# Refining a minibinder against a Brumimicrobium thioredoxin-like protein

The starting design is an 84-residue minibinder that lays its first helix against a thioredoxin-like fold domain-containing protein from Brumimicrobium. Every structure and every effect on binding described here is computed, not measured.

Target sequence: MKNLILLIFLLPFISMAQLNSYSANDLDSLQYVEERPIVFFINTDWCSICLAMENKVLKSKSIVKELNENYYLVILNAESKEDIVYKGKRYVFESSGVDEGKHQLAMQLAKKDGTVSFPSTVIMIGNSVIYKNNSYMSKEDFLKVLKLVVK

Starting binder sequence: MRRILIIQLRLQILQFRILSRNLRELRAALERVRREERRGGGTRRERRELRQLRRRFERQITQVEIQMAIVIIQIIIIIILLLQ

The predicted pose of the binder on its target:
């Protein structure tokens, strides 16, 4: 009887892992405690391709397992108004007009070959950007990238 | 350190393989559209829509070819840095 109750209590912890994401403001402290590669996923609220990748790729079982175990994932909205301190530098929302603007950190990370587009996936080890892709990535392709970084 | 360069090299090689697969898929899709255009069926509107679709695939193929060229250049640079 007690063994059955213990098994029932453990079932919620086994059923599924939720995708862990972190605030960019916590990265400096997190890296001090345990160094990991960082995945920045940079999106906007109006980007339907971003939503598709979040739901079909980032939340898939194999990607969730790899990200939760080996990375700090930061989902960063390019129109976020949150002040971010990352690696000792302050990044702010930069207004370009009435109800217009972009976040400085998001724009710096998402820039590839002189242009910015979303979604943008950026992988960092320490201070080095080791991978940047400004396109939709399939689950299979993203998993291959994630496993190569930590191998 | 050389470890970061090796990781970057492996990632660029993987990126080239992904782009190569994408290019093959786009070329196959373009060929299907071109075959349908040659058949000449459908309304005038449907034929115009096929021409627009063909041109979109052609532009996408050019974009992928450019990205593959950039990846090749990046691979060469990383190899040169590793040989030093």
């Amino acid at each position: 009887m007690k063994n059955l109750i213990l098994l029932i209590f453990l079932l919620p912890f086994i059923s599924m892992a939720q995708l862990n994401s972190y605030s960019a403001n916590d990265l400096d402290s997190l890296q001090y405690v345990e160094e990991r590669p960082i995945v920045f996923f940079i999106n906007t609220d109006w980007c339907s391709i971003c939503l598709a990748m979040e739901n079909k790729v980032l939340k898939s079982k194999s990607i969730v397992k790899e990200l939760n175990e080996n990375y700090y994932l930061v989902i960063l909205n390019a129109e976020s108004k949150e002040d971010i301190v990352y690696k000792g530098k302050r990044y702010v929302f930069e207004s370009s007009g009435v109800d217009e603007g972009k976040h400085q950190l998001a724009m710096q990370l998402a820039k590839k070959d002189g242009t910015v587009s979303f979604p943008s996936t950026v992988i960092m080890i320490g201070n080095s950007v080791i991978y940047k892709n400004n396109s939709y990535m399939s689950k299979e392709d993203f998993l291959k990238v994630l496993k190569l970084v930590v191998k | 350190m050389r470890r970061i360069l090796i990781i970057q090299l492996r990632l660029q090689i993987l990126q080239f393989r992904i782009l190569s697969r994408n290019l093959r898929e786009l070329r196959a899709a373009l060929e299907r559209v071109r075959r349908e255009e040659r058949r000449g069926g459908g309304t005038r509107r449907e034929r115009r829509e096929l021409r627009q679709l063909r041109r979109r695939f052609e532009r996408q193929i050019t974009q992928v070819e450019i990205q593959m060229a950039i990846v090749i250049i990046q691979i060469i640079i990383i190899i040169i840095l590793l040989l030093q």

The site combines strand and helix surfaces of the target. On the strand side, binder Ile4 rests on target Ile125, binder Gln8 touches Ile130 and hydrogen-bonds to the backbone of Val129, and binder Gln15 hydrogen-bonds to Tyr131. On the helical side, binder Arg10 lies against target Leu148, binder Leu14 against Lys144, Val145 and Leu148, and binder Ile18 against Asp141, which also forms a salt bridge with binder Arg21. Binder Leu11 spans the two surfaces.

Each trial makes one or more replacements in the reference, meaning the best design so far, and is compared with it.

## 1. Position 64

With isoleucine in place of Val64, predicted affinity is essentially unchanged. This position is on the binder's second helix, and neither side chain keeps up a contact with the target, so the extra carbon has no evident partner there. The starting design remains the reference.

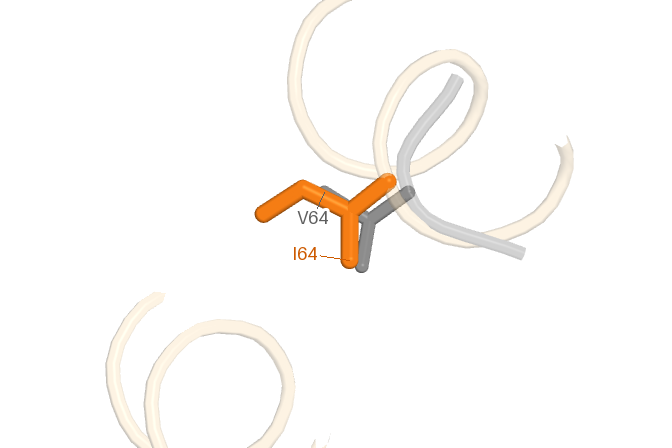
Isoleucine in place of binder Val64, with the old side chain gray and the new one orange; target residues, blue in these close-ups, are too distant to appear. Throughout, dashed lines are the polar contacts of just the one model drawn; a bond that most other predictions lack is treated as absent in the text.

## 2. Position 18

Leucine in place of Ile18 makes predicted affinity fall sharply. Both residues lie against target Asp141, so the contacts do not explain the loss. The two are isomers, and isoleucine's branch nearer the backbone may simply fit this spot better. Ile18 stays.

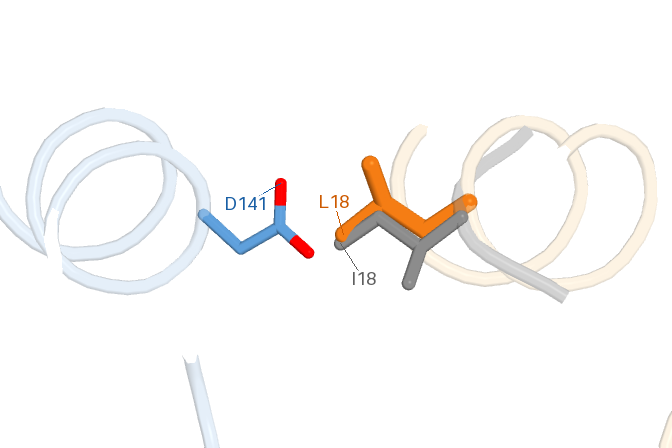
Leucine in place of binder Ile18, beside target Asp141.

## 3. Position 11

Putting asparagine in place of Leu11 brings a steep fall in predicted affinity. The leucine touches target Ile130, Tyr131, Val145, Leu148 and Val149, whereas the variant cannot be placed reliably on the target. A polar amide in such oily surroundings would probably give up water without finding hydrogen-bond partners. The replacement is dropped.

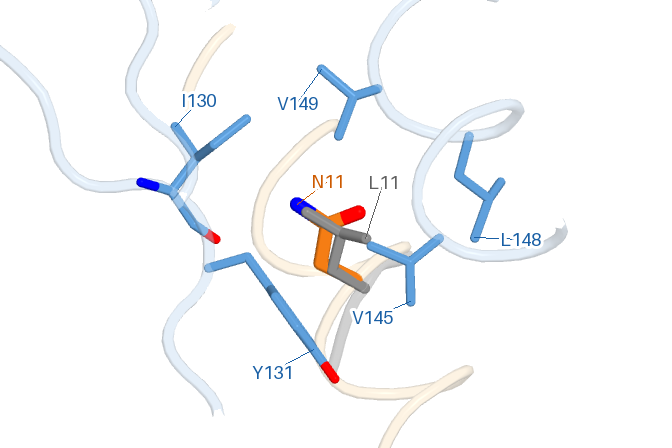
Asparagine in place of binder Leu11, overlaid on the earlier design's pose among target Ile130, Tyr131, Val145, Leu148 and Val149.

## 4. Position 21

Predicted affinity falls a long way with isoleucine in place of Arg21. The arginine pairs its positive charge with target Asp141, and without it the model finds no dependable binding arrangement. Isoleucine is short and uncharged, which suggests that the missing salt bridge helps anchor this end of the interface. Arg21 is retained.

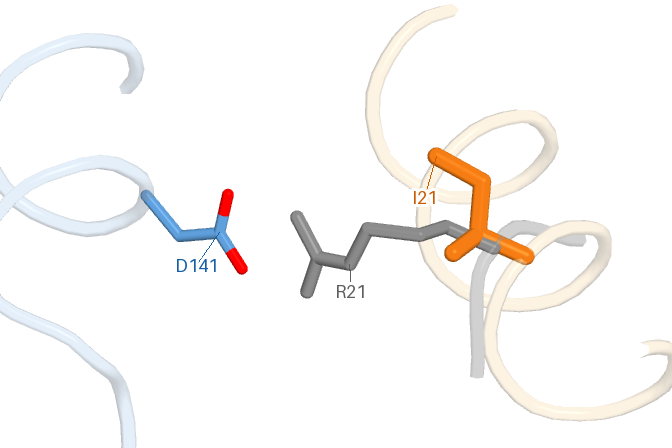
Isoleucine in place of binder Arg21, with target Asp141.

## 5. Position 11

With alanine in place of Leu11, predicted affinity rises. Alanine only grazes target Ile130, Tyr131 and Leu148 and no longer reaches Val145 or Val149. However, binder Ile7 now settles against Ile130, and binder Gln15 against Tyr131.

A plausible reading is that leucine props the helix slightly away from the target, while a methyl group lets its neighbours close in without burying anything polar, as asparagine would. The Ala11 design becomes the reference.

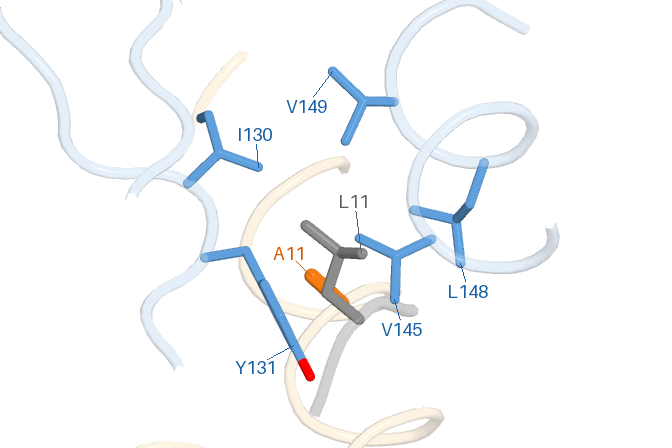
Alanine in place of binder Leu11, facing target Ile130, Tyr131, Val145, Leu148 and Val149.

## 6. Positions 15 and 70

Glutamate in place of Gln15, together with asparagine in place of Ile70, raises predicted affinity. Glu15 keeps both the hydrogen bond and the side-chain contact that glutamine has with target Tyr131, and its charged carboxylate may be a better acceptor for the tyrosine hydroxyl. On the second helix, Ile70 only brushes the target's loop residue Asp113, whereas Asn70 hydrogen-bonds to it.

Either change could account for the gain, and both are carried into the new reference.

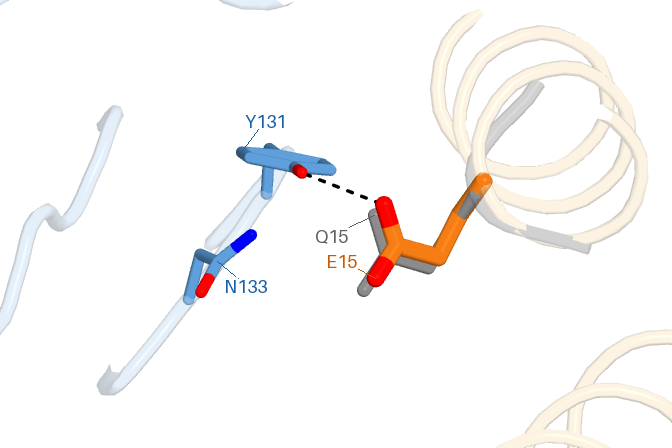
Glutamate in place of binder Gln15, near target Tyr131 and Asn133.

## 7. Position 11

When leucine returns in place of Ala11, predicted affinity falls. Leucine recovers its contacts with target Ile130, Tyr131, Val145, Leu148 and Val149, but binder Ile7 loses its hold on Ile130. This mirrors trial 5 and supports the idea that bulk here comes at a neighbour's expense. The reference keeps Ala11.

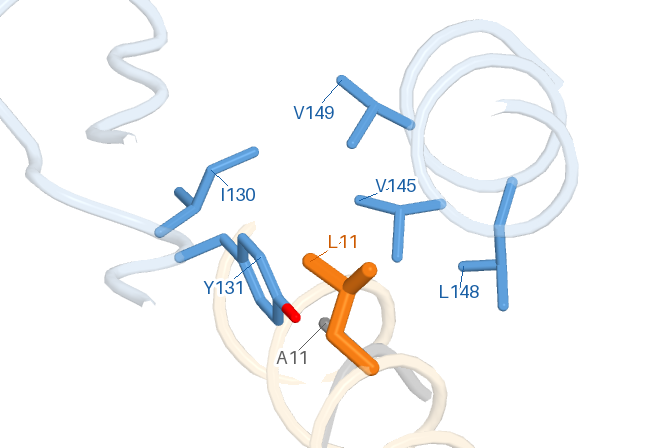
Leucine in place of binder Ala11, among target Ile130, Tyr131, Val145, Leu148 and Val149.

## 8. Position 7

Glutamine in place of Ile7 causes a large fall in predicted affinity. It still lies against target Ile130 and adds a hydrogen bond to the backbone of Val149, while binder Ala11 presses more closely on Ile130 and Tyr131. These contacts alone would not suggest a loss. The likely cost is exchanging a hydrophobic side chain for a flexible, polar one on a largely nonpolar surface. Ile7 stays.

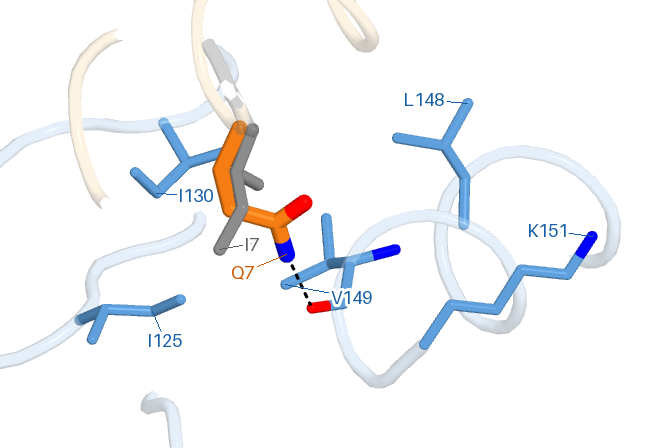
Glutamine in place of binder Ile7, with target Ile125, Ile130, Leu148, Val149 and Lys151.

## 9. Position 10

Predicted affinity holds about level with glutamate in place of Arg10. Like arginine, glutamate rests on target Leu148, and it also forms a salt bridge with Lys151 in a target loop. Salt bridges exposed to water often contribute little, which may be why this one brings no clear benefit. The reference retains Arg10.

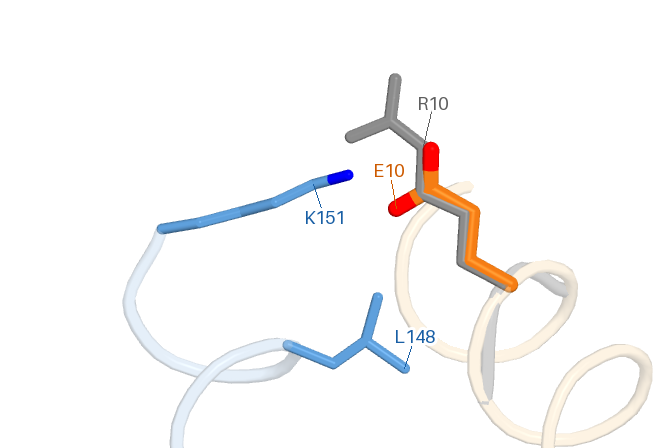
Glutamate in place of binder Arg10, beside target Leu148 and Lys151.

## 10. Positions 11 and 60

The pairing of leucine in place of Ala11 and histidine in place of Gln60 lowers predicted affinity. Leucine again spreads across the target's hydrophobic patch, and binder Ile7 again parts from Ile130. Binder Arg10 also comes close to the similarly charged target Lys151. Position 60, on the second helix, has no lasting target contact with either residue.

Trial 7 shows that leucine alone can produce a fall, so the histidine's effect is unclear. Neither is kept.

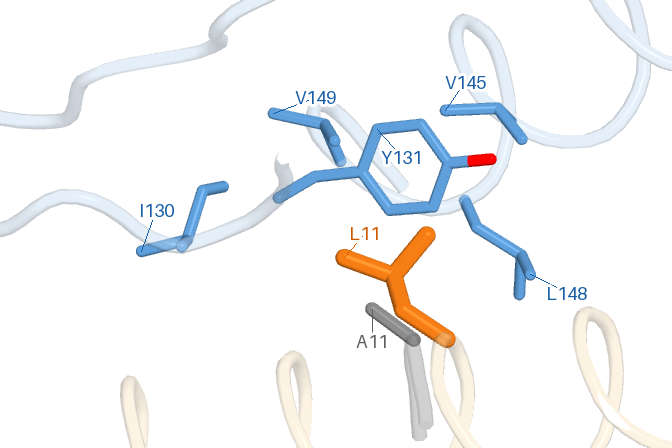
Leucine in place of binder Ala11, shown with target Ile130, Tyr131, Val145, Leu148 and Val149.

## 11. Positions 10 and 14

With asparagine in place of Arg10 and aspartate in place of Leu14, predicted affinity falls steeply. The original residues cover target Leu148, with Leu14 also reaching Lys144 and Val145, but the variant has no trustworthy pose. Aspartate would put a charge against nonpolar side chains, and both newcomers are short and poor at forming helices. Their separate effects cannot be told apart, and both are discarded.

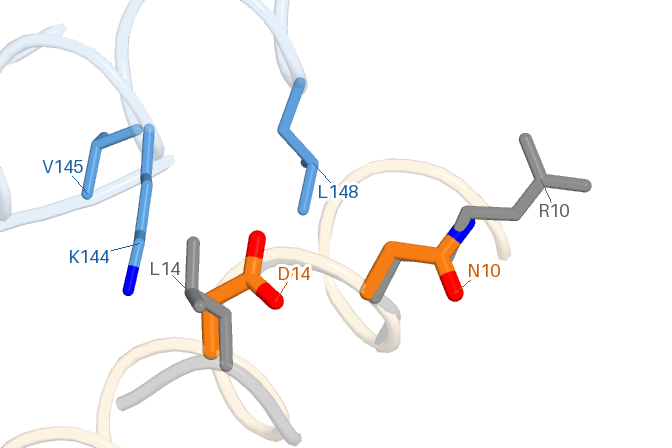
Asparagine in place of binder Arg10 and aspartate in place of Leu14, overlaid on the earlier design's pose beside target Lys144, Val145 and Leu148.

## 12. Positions 10 and 14

Tyrosine in place of both Arg10 and Leu14 sends predicted affinity far down. The model no longer settles on a convincing complex, so the former contacts with target Lys144, Val145 and Leu148 have no counterpart to inspect. Two rings one helical turn apart may crowd the site, or a hydroxyl may end up buried without a partner. The reference is unchanged.

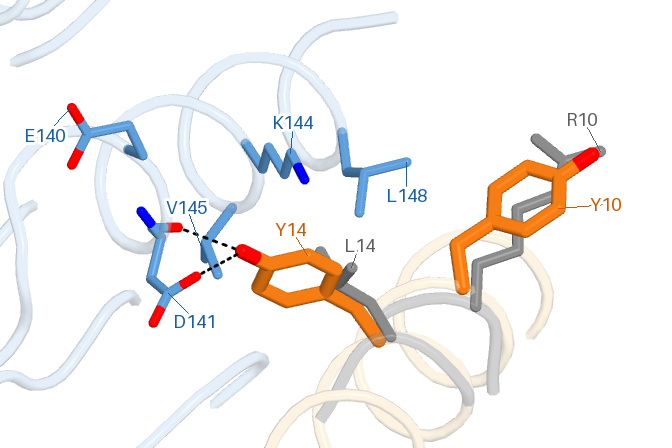
Tyrosine in place of binder Arg10 and Leu14, with target Glu140, Asp141, Lys144, Val145 and Leu148.

## 13. Positions 7 and 70

Predicted affinity falls heavily with phenylalanine in place of Ile7 and arginine in place of Asn70. In the reference, Ile7 meets target Ile130 and Asn70 hydrogen-bonds to Asp113; the variant's placement is too uncertain to assign contacts. The ring may be too large for the space by Ile130, or the long arginine may fit poorly despite its complementary charge. Neither replacement is adopted.

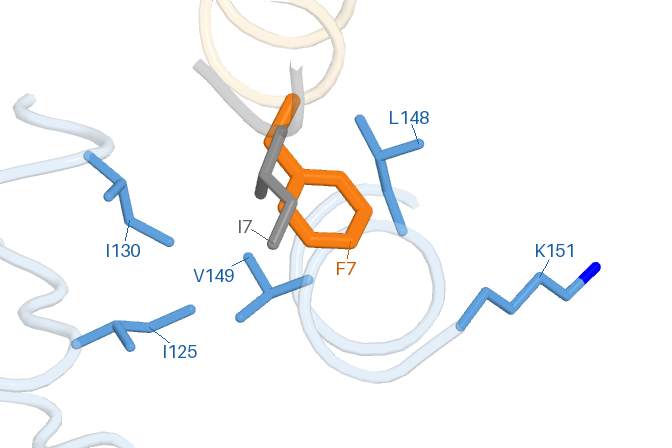
Phenylalanine in place of binder Ile7, near target Ile125, Ile130, Leu148, Val149 and Lys151.

## 14. Positions 7 and 14

Valine in place of Ile7, combined with phenylalanine in place of Leu14, leaves predicted affinity much as it was. Val7 keeps target Ile130 and adds Val149. Phe14 retains Lys144, Val145 and Leu148 while extending to Tyr131 and Asp141. Binder Arg10 gains a hydrogen bond to the backbone of Leu148, Ala11 draws closer to Ile130 and Tyr131, and Arg21 is no longer near the positive charge of target Lys144.

Why these changes yield no net gain is not evident. They do show that a ring can fit at position 14, at least alongside Val7. The reference keeps Ile7 and Leu14.

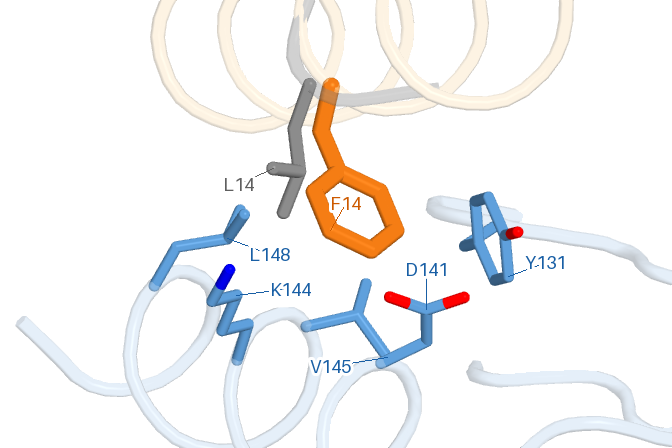
Phenylalanine in place of binder Leu14, with target Tyr131, Asp141, Lys144, Val145 and Leu148.

## 15. Positions 57 and 66

With tyrosine in place of Phe57 and histidine in place of Ile66, predicted affinity rises. Both positions are on the second helix and have no consistent target contact before or after, so the interface offers no explanation. The more polar side chains might suit the binder's own fold or surface, though neither can be credited individually. This variant becomes the reference.

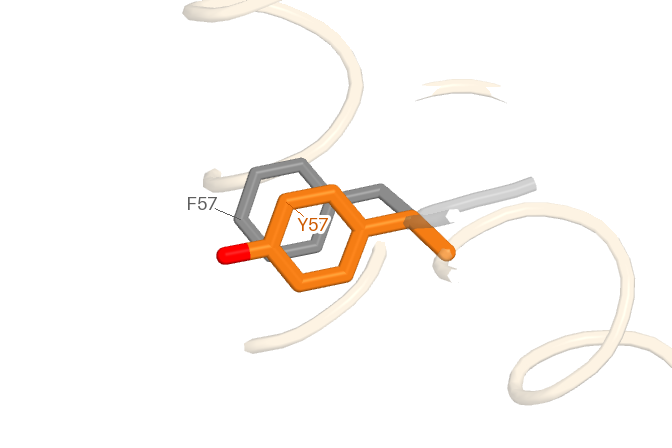
Tyrosine in place of binder Phe57, with no target residue near enough to be drawn.

## 16. Position 8

Leucine in place of Gln8 lowers predicted affinity. It preserves the contact with target Ile130 but cannot make glutamine's hydrogen bond to the backbone of Val129. Losing that bond probably leaves a backbone group on the target strand without its partner. Gln8 is retained.

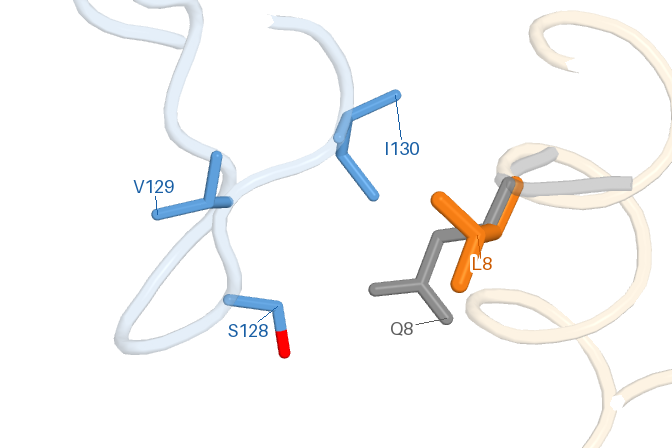
Leucine in place of binder Gln8, beside target Ser128, Val129 and Ile130.

## 17. Positions 4 and 8

Predicted affinity falls with asparagine in place of Ile4 and serine in place of Gln8. Asn4 keeps target Ile125, adds Ser128 and Ile130, and hydrogen-bonds to Ser128. Binder Ile7 also reaches Val149, and Glu15 gains a hydrogen bond to Asn133. Ser8, however, only skims Val129 and Ile130, and the backbone hydrogen bond is gone.

That loss echoes trial 16, although the change at position 4 may contribute too. Neither replacement is kept.

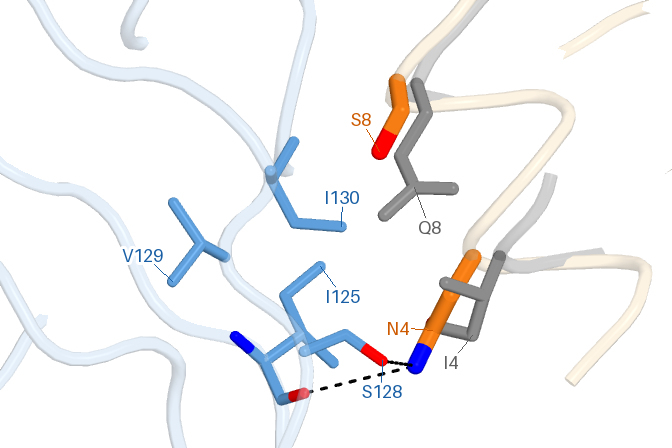
Asparagine in place of binder Ile4 and serine in place of Gln8, with target Ile125, Ser128, Val129 and Ile130.

## The resulting design

The best design is the one from trial 15, carrying Ala11, Glu15, Tyr57, His66 and Asn70. Its predicted affinity is far above that of the start, and its interface is modelled with confidence.

Final binder sequence: MRRILIIQLRAQILEFRILSRNLRELRAALERVRREERRGGGTRRERRELRQLRRRYERQITQVEHQMANVIIQIIIIIILLLQ

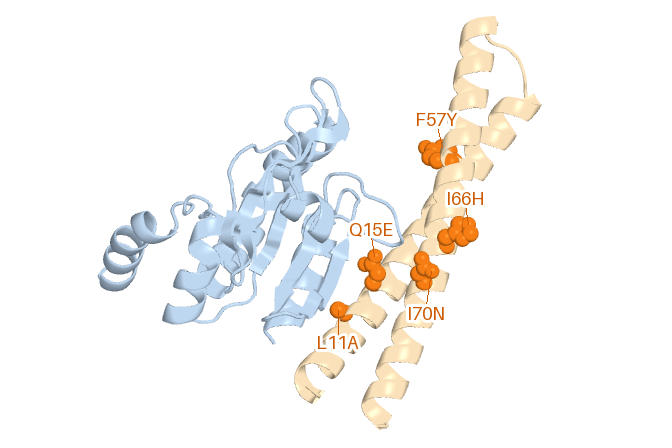
The whole final complex, with the target pale blue, the binder pale orange and the side chains that differ from the start as orange spheres.

## What this target wants from a binder

The predictions favor a helix lying closely along the hydrophobic patch around target Ile130, Val145 and Leu148. They prefer alanine at binder position 11, flanked by a branched aliphatic residue at 7 and a nonpolar one at 14. Isoleucine and leucine serve at those two flanking positions, and valine with phenylalanine does about as well. Ile4 covers target Ile125, and position 10 accepts arginine or glutamate over Leu148.

Around this core, the favored design has Gln8 bonding to the target's Val129 backbone, Glu15 to Tyr131 and Asn70 to Asp113, with Ile18 and the positively charged Arg21 both meeting Asp141. Glu15 and Asn70 are supported only as a pair, as are Tyr57 and His66 away from the interface.

The predictions argue against leucine or asparagine at 11, glutamine at 7, leucine at 18, and giving up the backbone hydrogen bond at 8 or the salt bridge at 21. They also disfavor Asn10 with Asp14, Tyr10 with Tyr14, and Phe7 with Arg70. On this surface, a close fit of the whole helix appears to matter more than extra contacts from any one side chain.